Interviewer: The target is the transcriptional regulator MraZ from Gammaproteobacteria, possibly just one domain of it: MFQGSNLINLDAKGRIAIPTKVREQLAEKCDGRIVITANTQERCLKIFTFPQWEDIMHQLNKLPAFNRAAQRTKRIMIGYASEMEIDGNGRILLSQTLREYAGLEKKVMLVGQIDSLELWSEDAWNEWLNQPCEDEIPEEMNNLIF

The starting design is a 66-residue minibinder: SSEYTPEQRALVRRMNAVLRKYFSAAERREVIREFFAMRGDNKDRELAKRFFIRAFLNVKRRKAAQ

This is the structural model for those sequences.
């Protein structure tokens, strides 16, 4: 299970260092072999283990050809997909295309999503997390104790 | 399968009391899983509230898109 959030520096070459805990999980699950692609629901990147990506591809191939929204999602996810391995120093290289898609700058947020990870610009993550939502949530959520 | 700690189970019960009015059992499990995925080990109450709101909205929007 991938969980929590980690603020990470993006270097001038477009590399990020994967946090040690996450790197150990990726080594266990997929020998560090991953796929990074565009998230169609939010302006961020998705990171899948390679076995998970294969399952996603099989599921995407089952979608009805007449479903225009599903076919658009498939085209974007496949078109941006970049397969890679975490290097010997625990880093990955993000293509300029992927960095531009998600608006990645000097600081990025690596966010756990259970079976996958997301990569956000710090600003986009904070904006999304703090987005005004008063009309979209029930009042009783304001009284919930965490 | 992940089992929740006693602290987590108490929080799950409180979240479900709110979520039950809006979501099926399967959808509530999605909200709760996404909440804990974002929270991790961070116990900050203000962040937890924001994570719950985001998890709620994520599932609500996916449901509306189906």
């Amino acid at each position: 299970m991938f969980q929590g959030s980690n603020l990470i520096n993006l270097d001038a070459k477009g590399r990020i260092a994967i946090p040690t805990k996450v790197r150990e999980q990726l080594a266990e699950k997929c020998d560090g072999r991953i796929v990074i692609t565009a998230n169609t629901q939010e302006r961020c990147l998705k990171i899948f283990t390679f076995p998970q990506w294969e399952d996603i591809m099989h599921q995407l191939n089952k979608l009805p050809a007449f479903n225009r929204a599903a076919q658009r999602t498939k085209r974007i996810m496949i078109g941006y997909a970049s397969e890679m391995e975490i290097d010997g120093n625990g880093r990955i290289l993000l293509s300029q295309t992927l960095r531009e898609y998600a608006g990645l700058e000097k600081k990025v947020m690596l966010v756990g999503q259970i079976d996958s990870l997301e990569l956000w610009s710090e600003d986009a993550w904070n904006e999304w997390l703090n987005q005004p939502c008063e009309d979209e949530i029930p009042e009783e959520m304001n009284n919930l104790i965490f | 399968s992940s089992e929740y700690t006693p602290e987590q189970r108490a929080l799950v019960r409180r979240m479900n009391a709110v979520l039950r009015k809006y979501f099926s059992a399967a959808e509530r499990r999605e909200v709760i899983r996404e909440f804990f995925a974002m929270r991790g080990d961070n116990k900050d109450r203000e962040l937890a509230k924001r994570f719950f709101i985001r998890a709620f909205l994520n599932v609500k929007r996916r449901k509306a898109a189906q």

How does it sit on the target?

Designer: It has three helices, but no position on MraZ that can be trusted. Every structure and every binding outcome here is computed, not measured.

Interviewer: What happens with Y22F/R50Q, in the binder's first and third helices?

Designer: Predicted binding is reduced. Position 22 loses a hydroxyl and position 50 a positive charge, but neither design docks convincingly, so contacts can't tell us why. The start remains the incumbent, the best design so far.

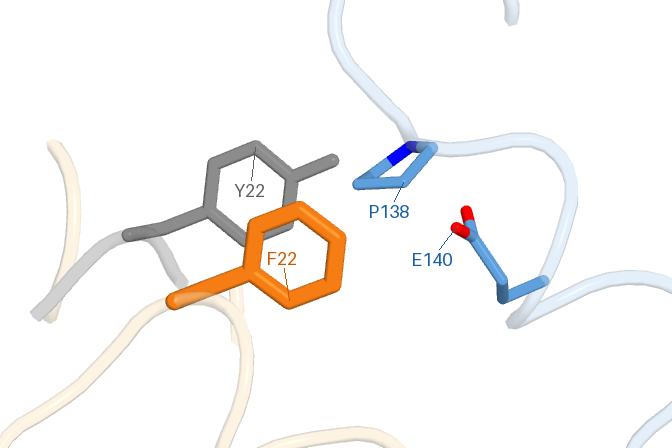
Y22F near target P138 and E140, with the old side chain in gray, the new one in orange and target residues in blue. Here and below, any dashes link polar atoms that lie close in one sampled model; some don't hold up in repeat predictions, and the text doesn't count them.

Interviewer: And M38E/I53L, in the second and third helices?

Designer: That pair is expected to hurt. A greasy methionine becomes an acid, and isoleucine becomes its differently branched isomer. With the placement still uncertain, I can't blame a particular contact or change.

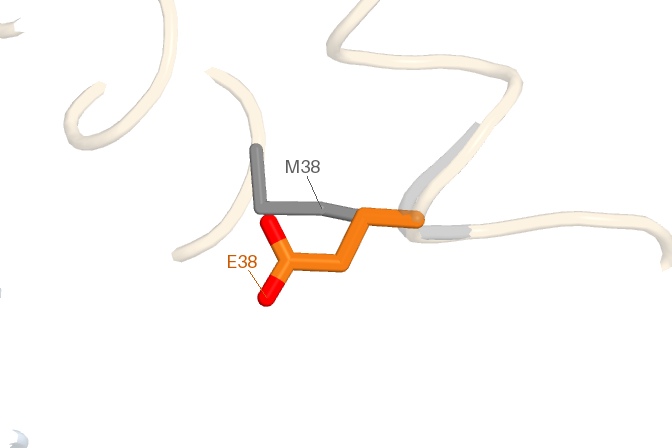
M38E, with the old binder laid onto the new pose and no target residue near enough to draw.

Interviewer: What about Y22G alone?

Designer: It is computed to be unfavorable. Glycine removes the ring and tends to loosen a helix, which may be the cost, though there is no reliable interface to check that against.

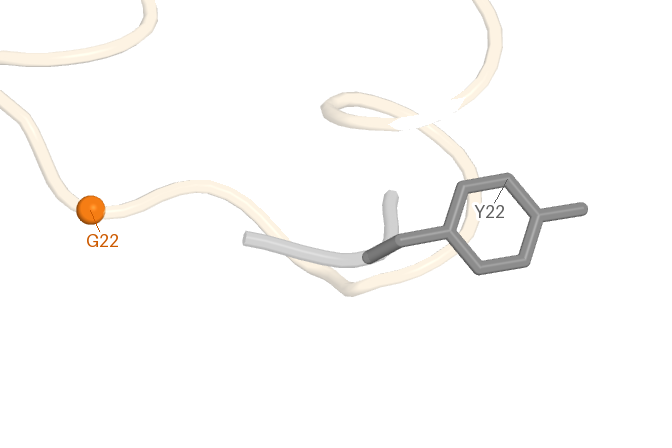
Y22G, with the old binder superimposed on the new pose and no target residue within drawing range.

Interviewer: How does F36L/K49T fare?

Designer: Predicted binding is reduced here too. The second helix gives up an aromatic ring, and the third trades lysine for threonine, a poorer helix former. The binder still finds no definite position, so the cause stays open.

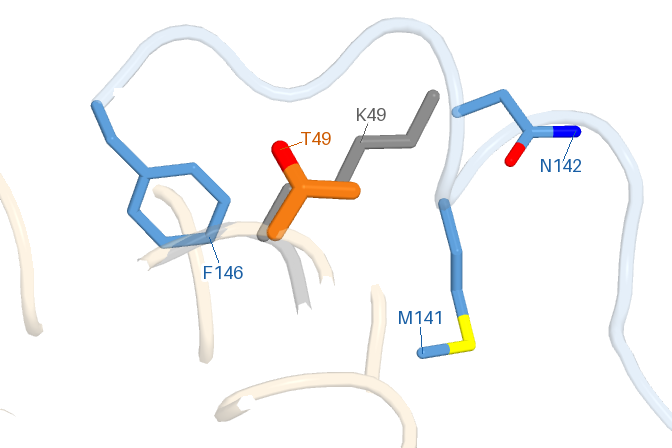
K49T, shown with target M141, N142 and F146.

Interviewer: And F56M, in the third helix?

Designer: Predicted binding is essentially unchanged. One hydrophobic side chain replaces another without settling the pose, and the incumbent keeps F56.

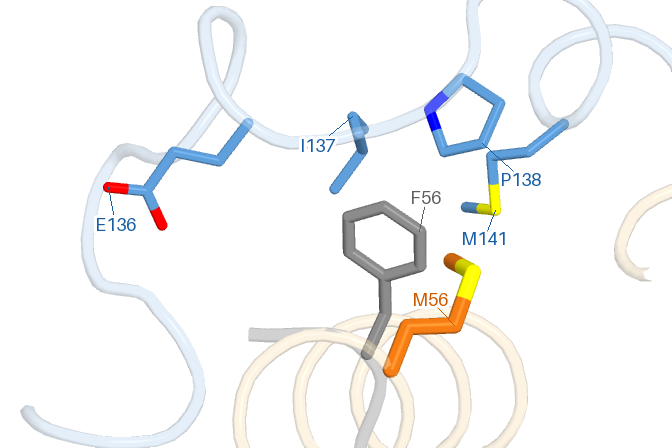
F56M beside target E136, I137, P138 and M141.

Interviewer: What does N58R do, further along that helix?

Designer: It is expected to help, and the binder now has a credible pose. R58 forms salt bridges with target E42 and E118, hydrogen-bonds to Q113 and lies against W128. Arginine's long chain and positive tip plausibly suit this mix of acids and an aromatic ring better than short, neutral asparagine. This variant becomes the incumbent.

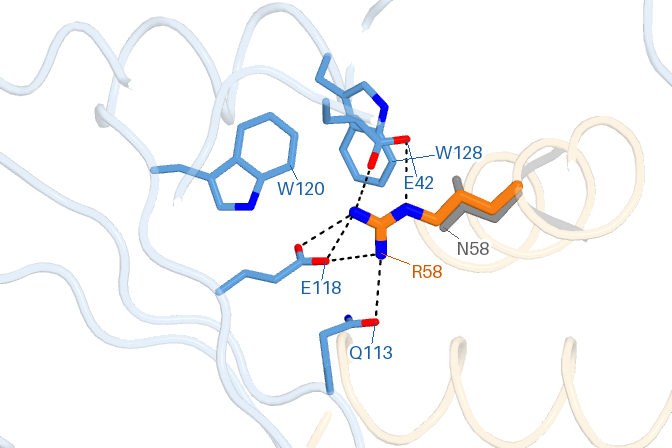
N58R among target E42, Q113, E118, W120 and W128.

Interviewer: On that background, what about Y22R/A37G?

Designer: The pair is computed to be favorable, and both changes are carried forward. Binder Y22 rests on target P138 and E140 and hydrogen-bonds to E140; R22 keeps only the P138 contact. In the second helix, A37 touches target Q113 and makes a backbone-to-backbone hydrogen bond with G4. G37 loses that touch but bonds to the backbones of both G4 and G112, perhaps because dropping the methyl lets the chains approach.

Elsewhere, binder Q8 gains a hydrogen bond to target Q3, V18 meets M141, and M38 gains a backbone hydrogen bond to S5. Binder K21 loses its salt bridge to E140, and R58 its bond to Q113. Neither change can take the credit alone.

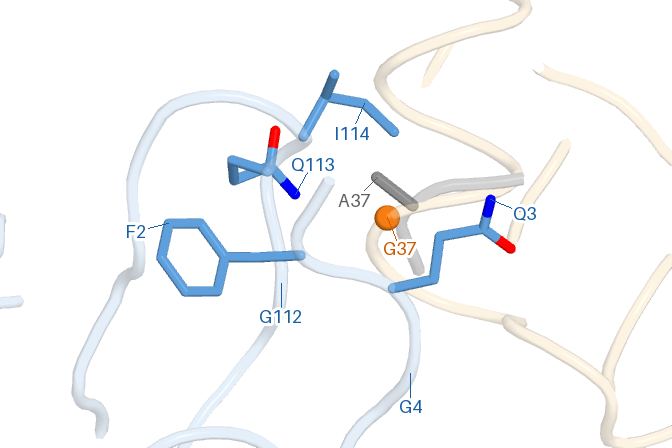
A37G next to target F2, Q3, G4, G112, Q113 and I114.

Interviewer: What is the result of G37A/R58E?

Designer: Predicted binding is sharply reduced. Restoring alanine costs the backbone bond to target G112, and binder Q8 lets go of Q3. E58 holds nothing steadily, where arginine engages E42, E118 and W128. I suspect the charge reversal beside two target acids, since A37 is compatible with a good pose earlier, but this variant doesn't separate the two.

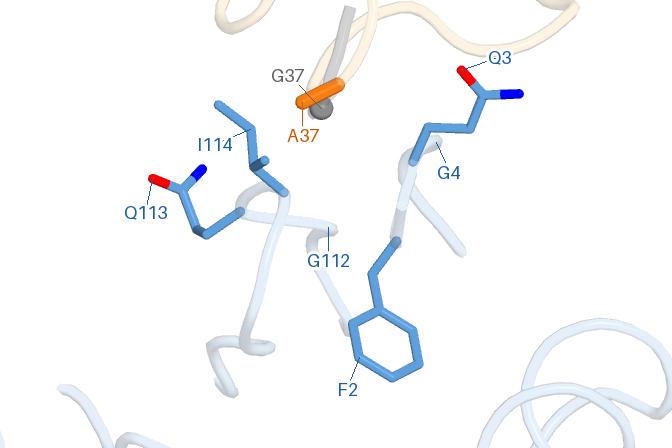
G37A, with target F2, Q3, G4, G112, Q113 and I114 around it.

Interviewer: And V12A/R50L?

Designer: These changes are expected to help, and they join the incumbent. Position 12, in the first helix, has no lasting target contact either way. Binder R50 lies against target L129 and hydrogen-bonds to N130, while L50 keeps just the L129 contact. Leucine may be the better partner for that nonpolar side chain, or alanine may steady its helix.

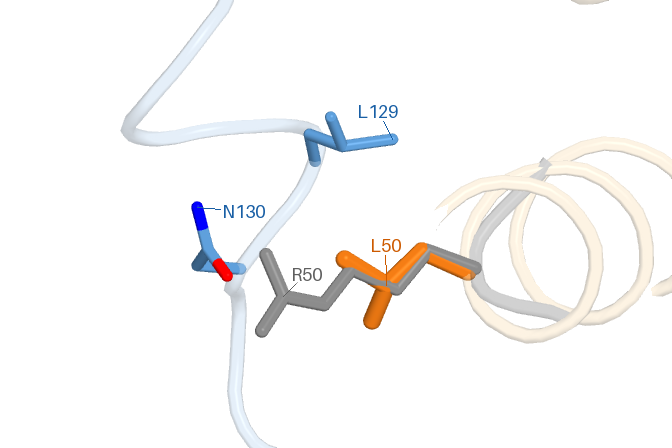
R50L alongside target L129 and N130.

Interviewer: How about R33F/R54M?

Designer: That is computed to be strongly unfavorable, and the pose becomes unreliable. In the incumbent's second helix, R33 leans on target I114 and forms a salt bridge with D115. In the third, R54 covers target W128 and L129 and hydrogen-bonds to the W128 backbone. The replacements could still pack, but can't supply those polar interactions. That probably matters, though I can't apportion the loss.

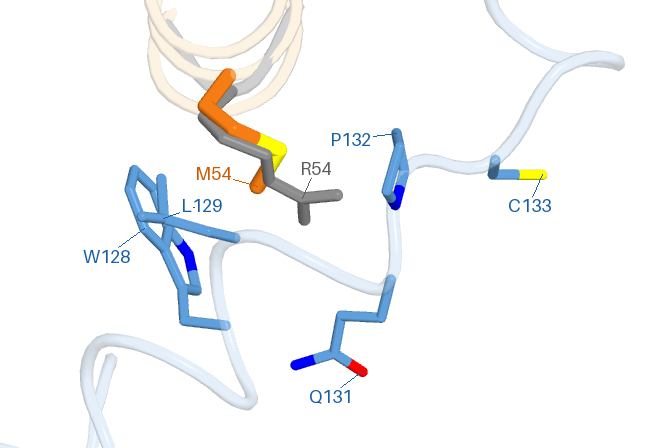
R54M with target W128, L129, Q131, P132 and C133.

Interviewer: What does E34G do in the second helix?

Designer: Predicted binding is improved, so G34 stays. Binder E34 sits close to target E118, negative against negative, whereas glycine merely grazes Q113. The gain likely comes from relieving repulsion, which shows that removing a bad neighbor can count as much as finding a good one.

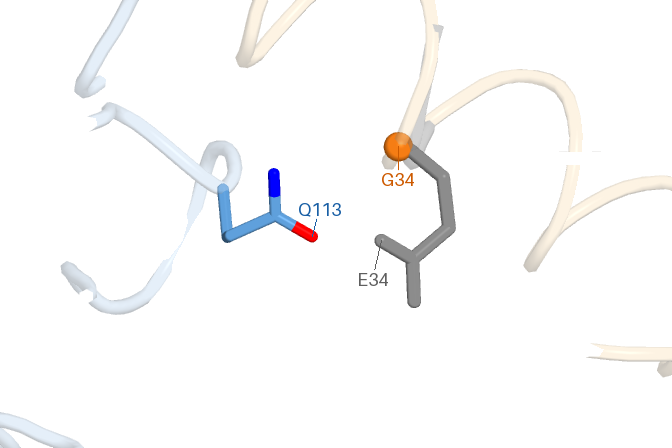
E34G near target Q113.

Interviewer: And M38H, one turn along?

Designer: It is expected to hurt a great deal. Binder M38 nestles against target V111, W125 and W128, with a backbone hydrogen bond to S5. Histidine touches the same hydrophobic residues and loses the S5 bond, while both H38 and the G34 backbone gain bonds to Q113. Those additions don't rescue it. My inference is that this pocket prefers a flexible, nonpolar chain to a rigid, polar ring. M38 is retained.

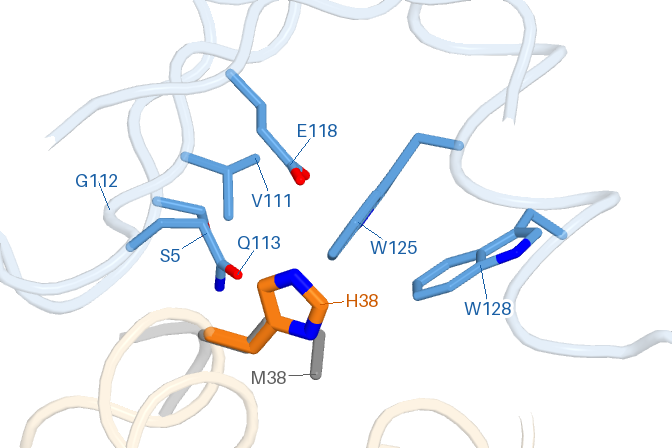
M38H amid target S5, V111, G112, Q113, E118, W125 and W128.

Interviewer: What follows from R39S/F52V?

Designer: Predicted binding is greatly reduced, with no dependable placement left. Binder R39, in the second helix, only brushes target G4, but F52, in the third, sits against M141, L144 and F146. Valine is probably too small to fill that hydrophobic patch, although a contribution from serine can't be excluded.

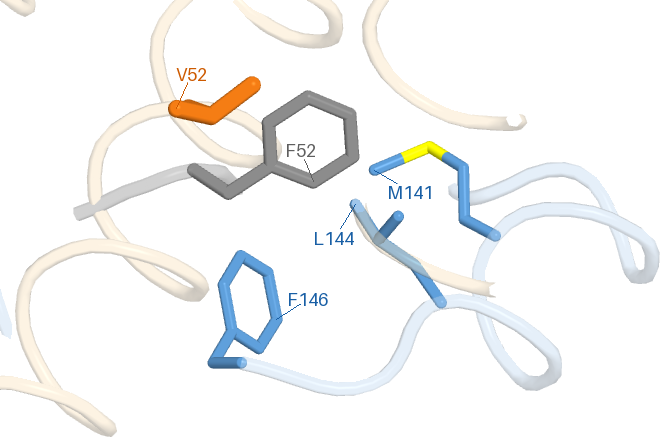
F52V by target M141, L144 and F146, with the variant laid onto the earlier design's pose.

Interviewer: And R9Q/R39M?

Designer: This variant is computed to be favorable and becomes the incumbent. Position 9, in the first helix, makes no persistent target contact before or after, and M39 skims target G4 just as arginine does. The one gain is distant, a hydrogen bond from binder R61 to target Q131. The local contacts don't explain the result, but position 39 evidently needn't be arginine.

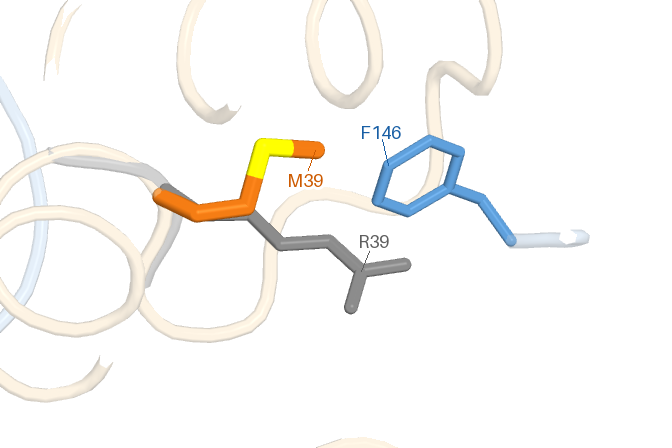
R39M, drawn with target F146.

Interviewer: What about G40D, in the loop after the second helix?

Designer: It is expected to hurt badly, and the docking turns uncertain. Binder G40 lightly touches target Q3 and G4. Aspartate may crowd that spot with a charged group, or disfavor a turn that glycine makes easily. The incumbent keeps glycine.

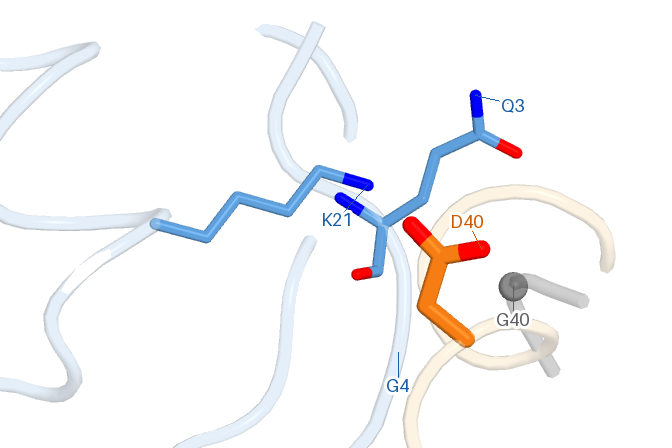
G40D near target Q3, G4 and K21, with the variant superimposed on the earlier design's pose.

Interviewer: How does M38A/R58E come out?

Designer: Predicted binding is heavily reduced, and no trustworthy pose survives. Alanine is too short to replace methionine against target V111, W125 and W128. Glutamate brings like charge toward E42 and E118, where the incumbent's R58 forms salt bridges, along with its W128 contact and a regained bond to Q113. Both explanations fit the earlier variants, but neither is isolated here.

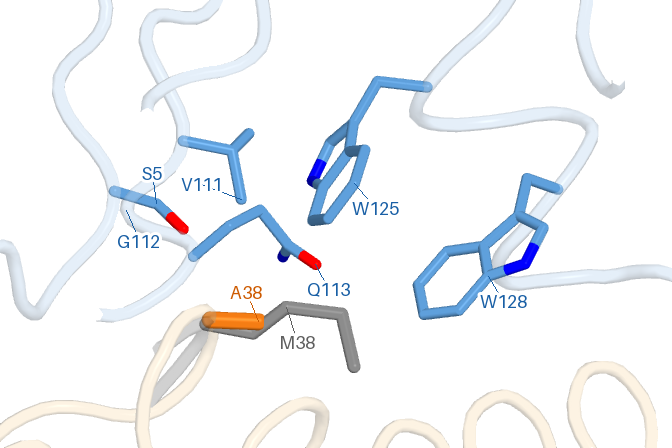
M38A facing target S5, V111, G112, Q113, W125 and W128.

Interviewer: Which design is best overall?

Designer: The one carrying R9Q/V12A/Y22R/E34G/A37G/R39M/R50L/N58R. Its predicted binding is greatly improved over the start, and its interface is modelled with confidence.

Its sequence is: SSEYTPEQQALARRMNAVLRKRFSAAERREVIRGFFGMMGDNKDRELAKLFFIRAFLRVKRRKAAQ

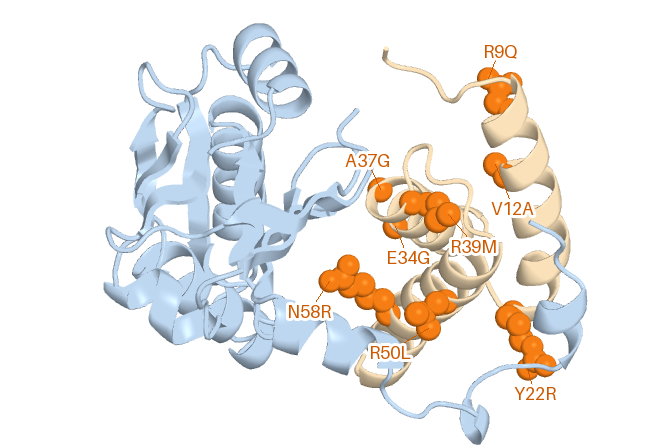
The whole final complex, with the target pale blue, the binder pale orange and side chains that differ from the start as orange spheres.

Interviewer: So what does this target want from a binder?

Designer: The predictions favor hydrophobic coverage with well-placed positive charges. Binder M38 supplies a long, nonpolar chain for target V111, W125 and W128, with F51 on W125 and L129, and L50 also on L129. Binder F52 and F56 put aromatic bulk along the target's C-terminal stretch, from I137 to F146, supported by L11, M15, V18, F35, I53 and L57, though several of these are never varied.

Arginine at 58, facing target E42 and E118, has the clearest support. In the final model, binder R33 also pairs with D115, R22 with E140 and R61 with E136, while R54 bonds to the W128 and Q131 backbones. Glycine is favored at binder positions 34 and 40 and, less certainly, at 37, where the backbones meet.

The predictions argue against acids at binder positions 34, 40 and 58, and against histidine at 38. On the weaker evidence of paired changes, they also discourage shrinking 38 or 52, or replacing R33 and R54 together with nonpolar residues.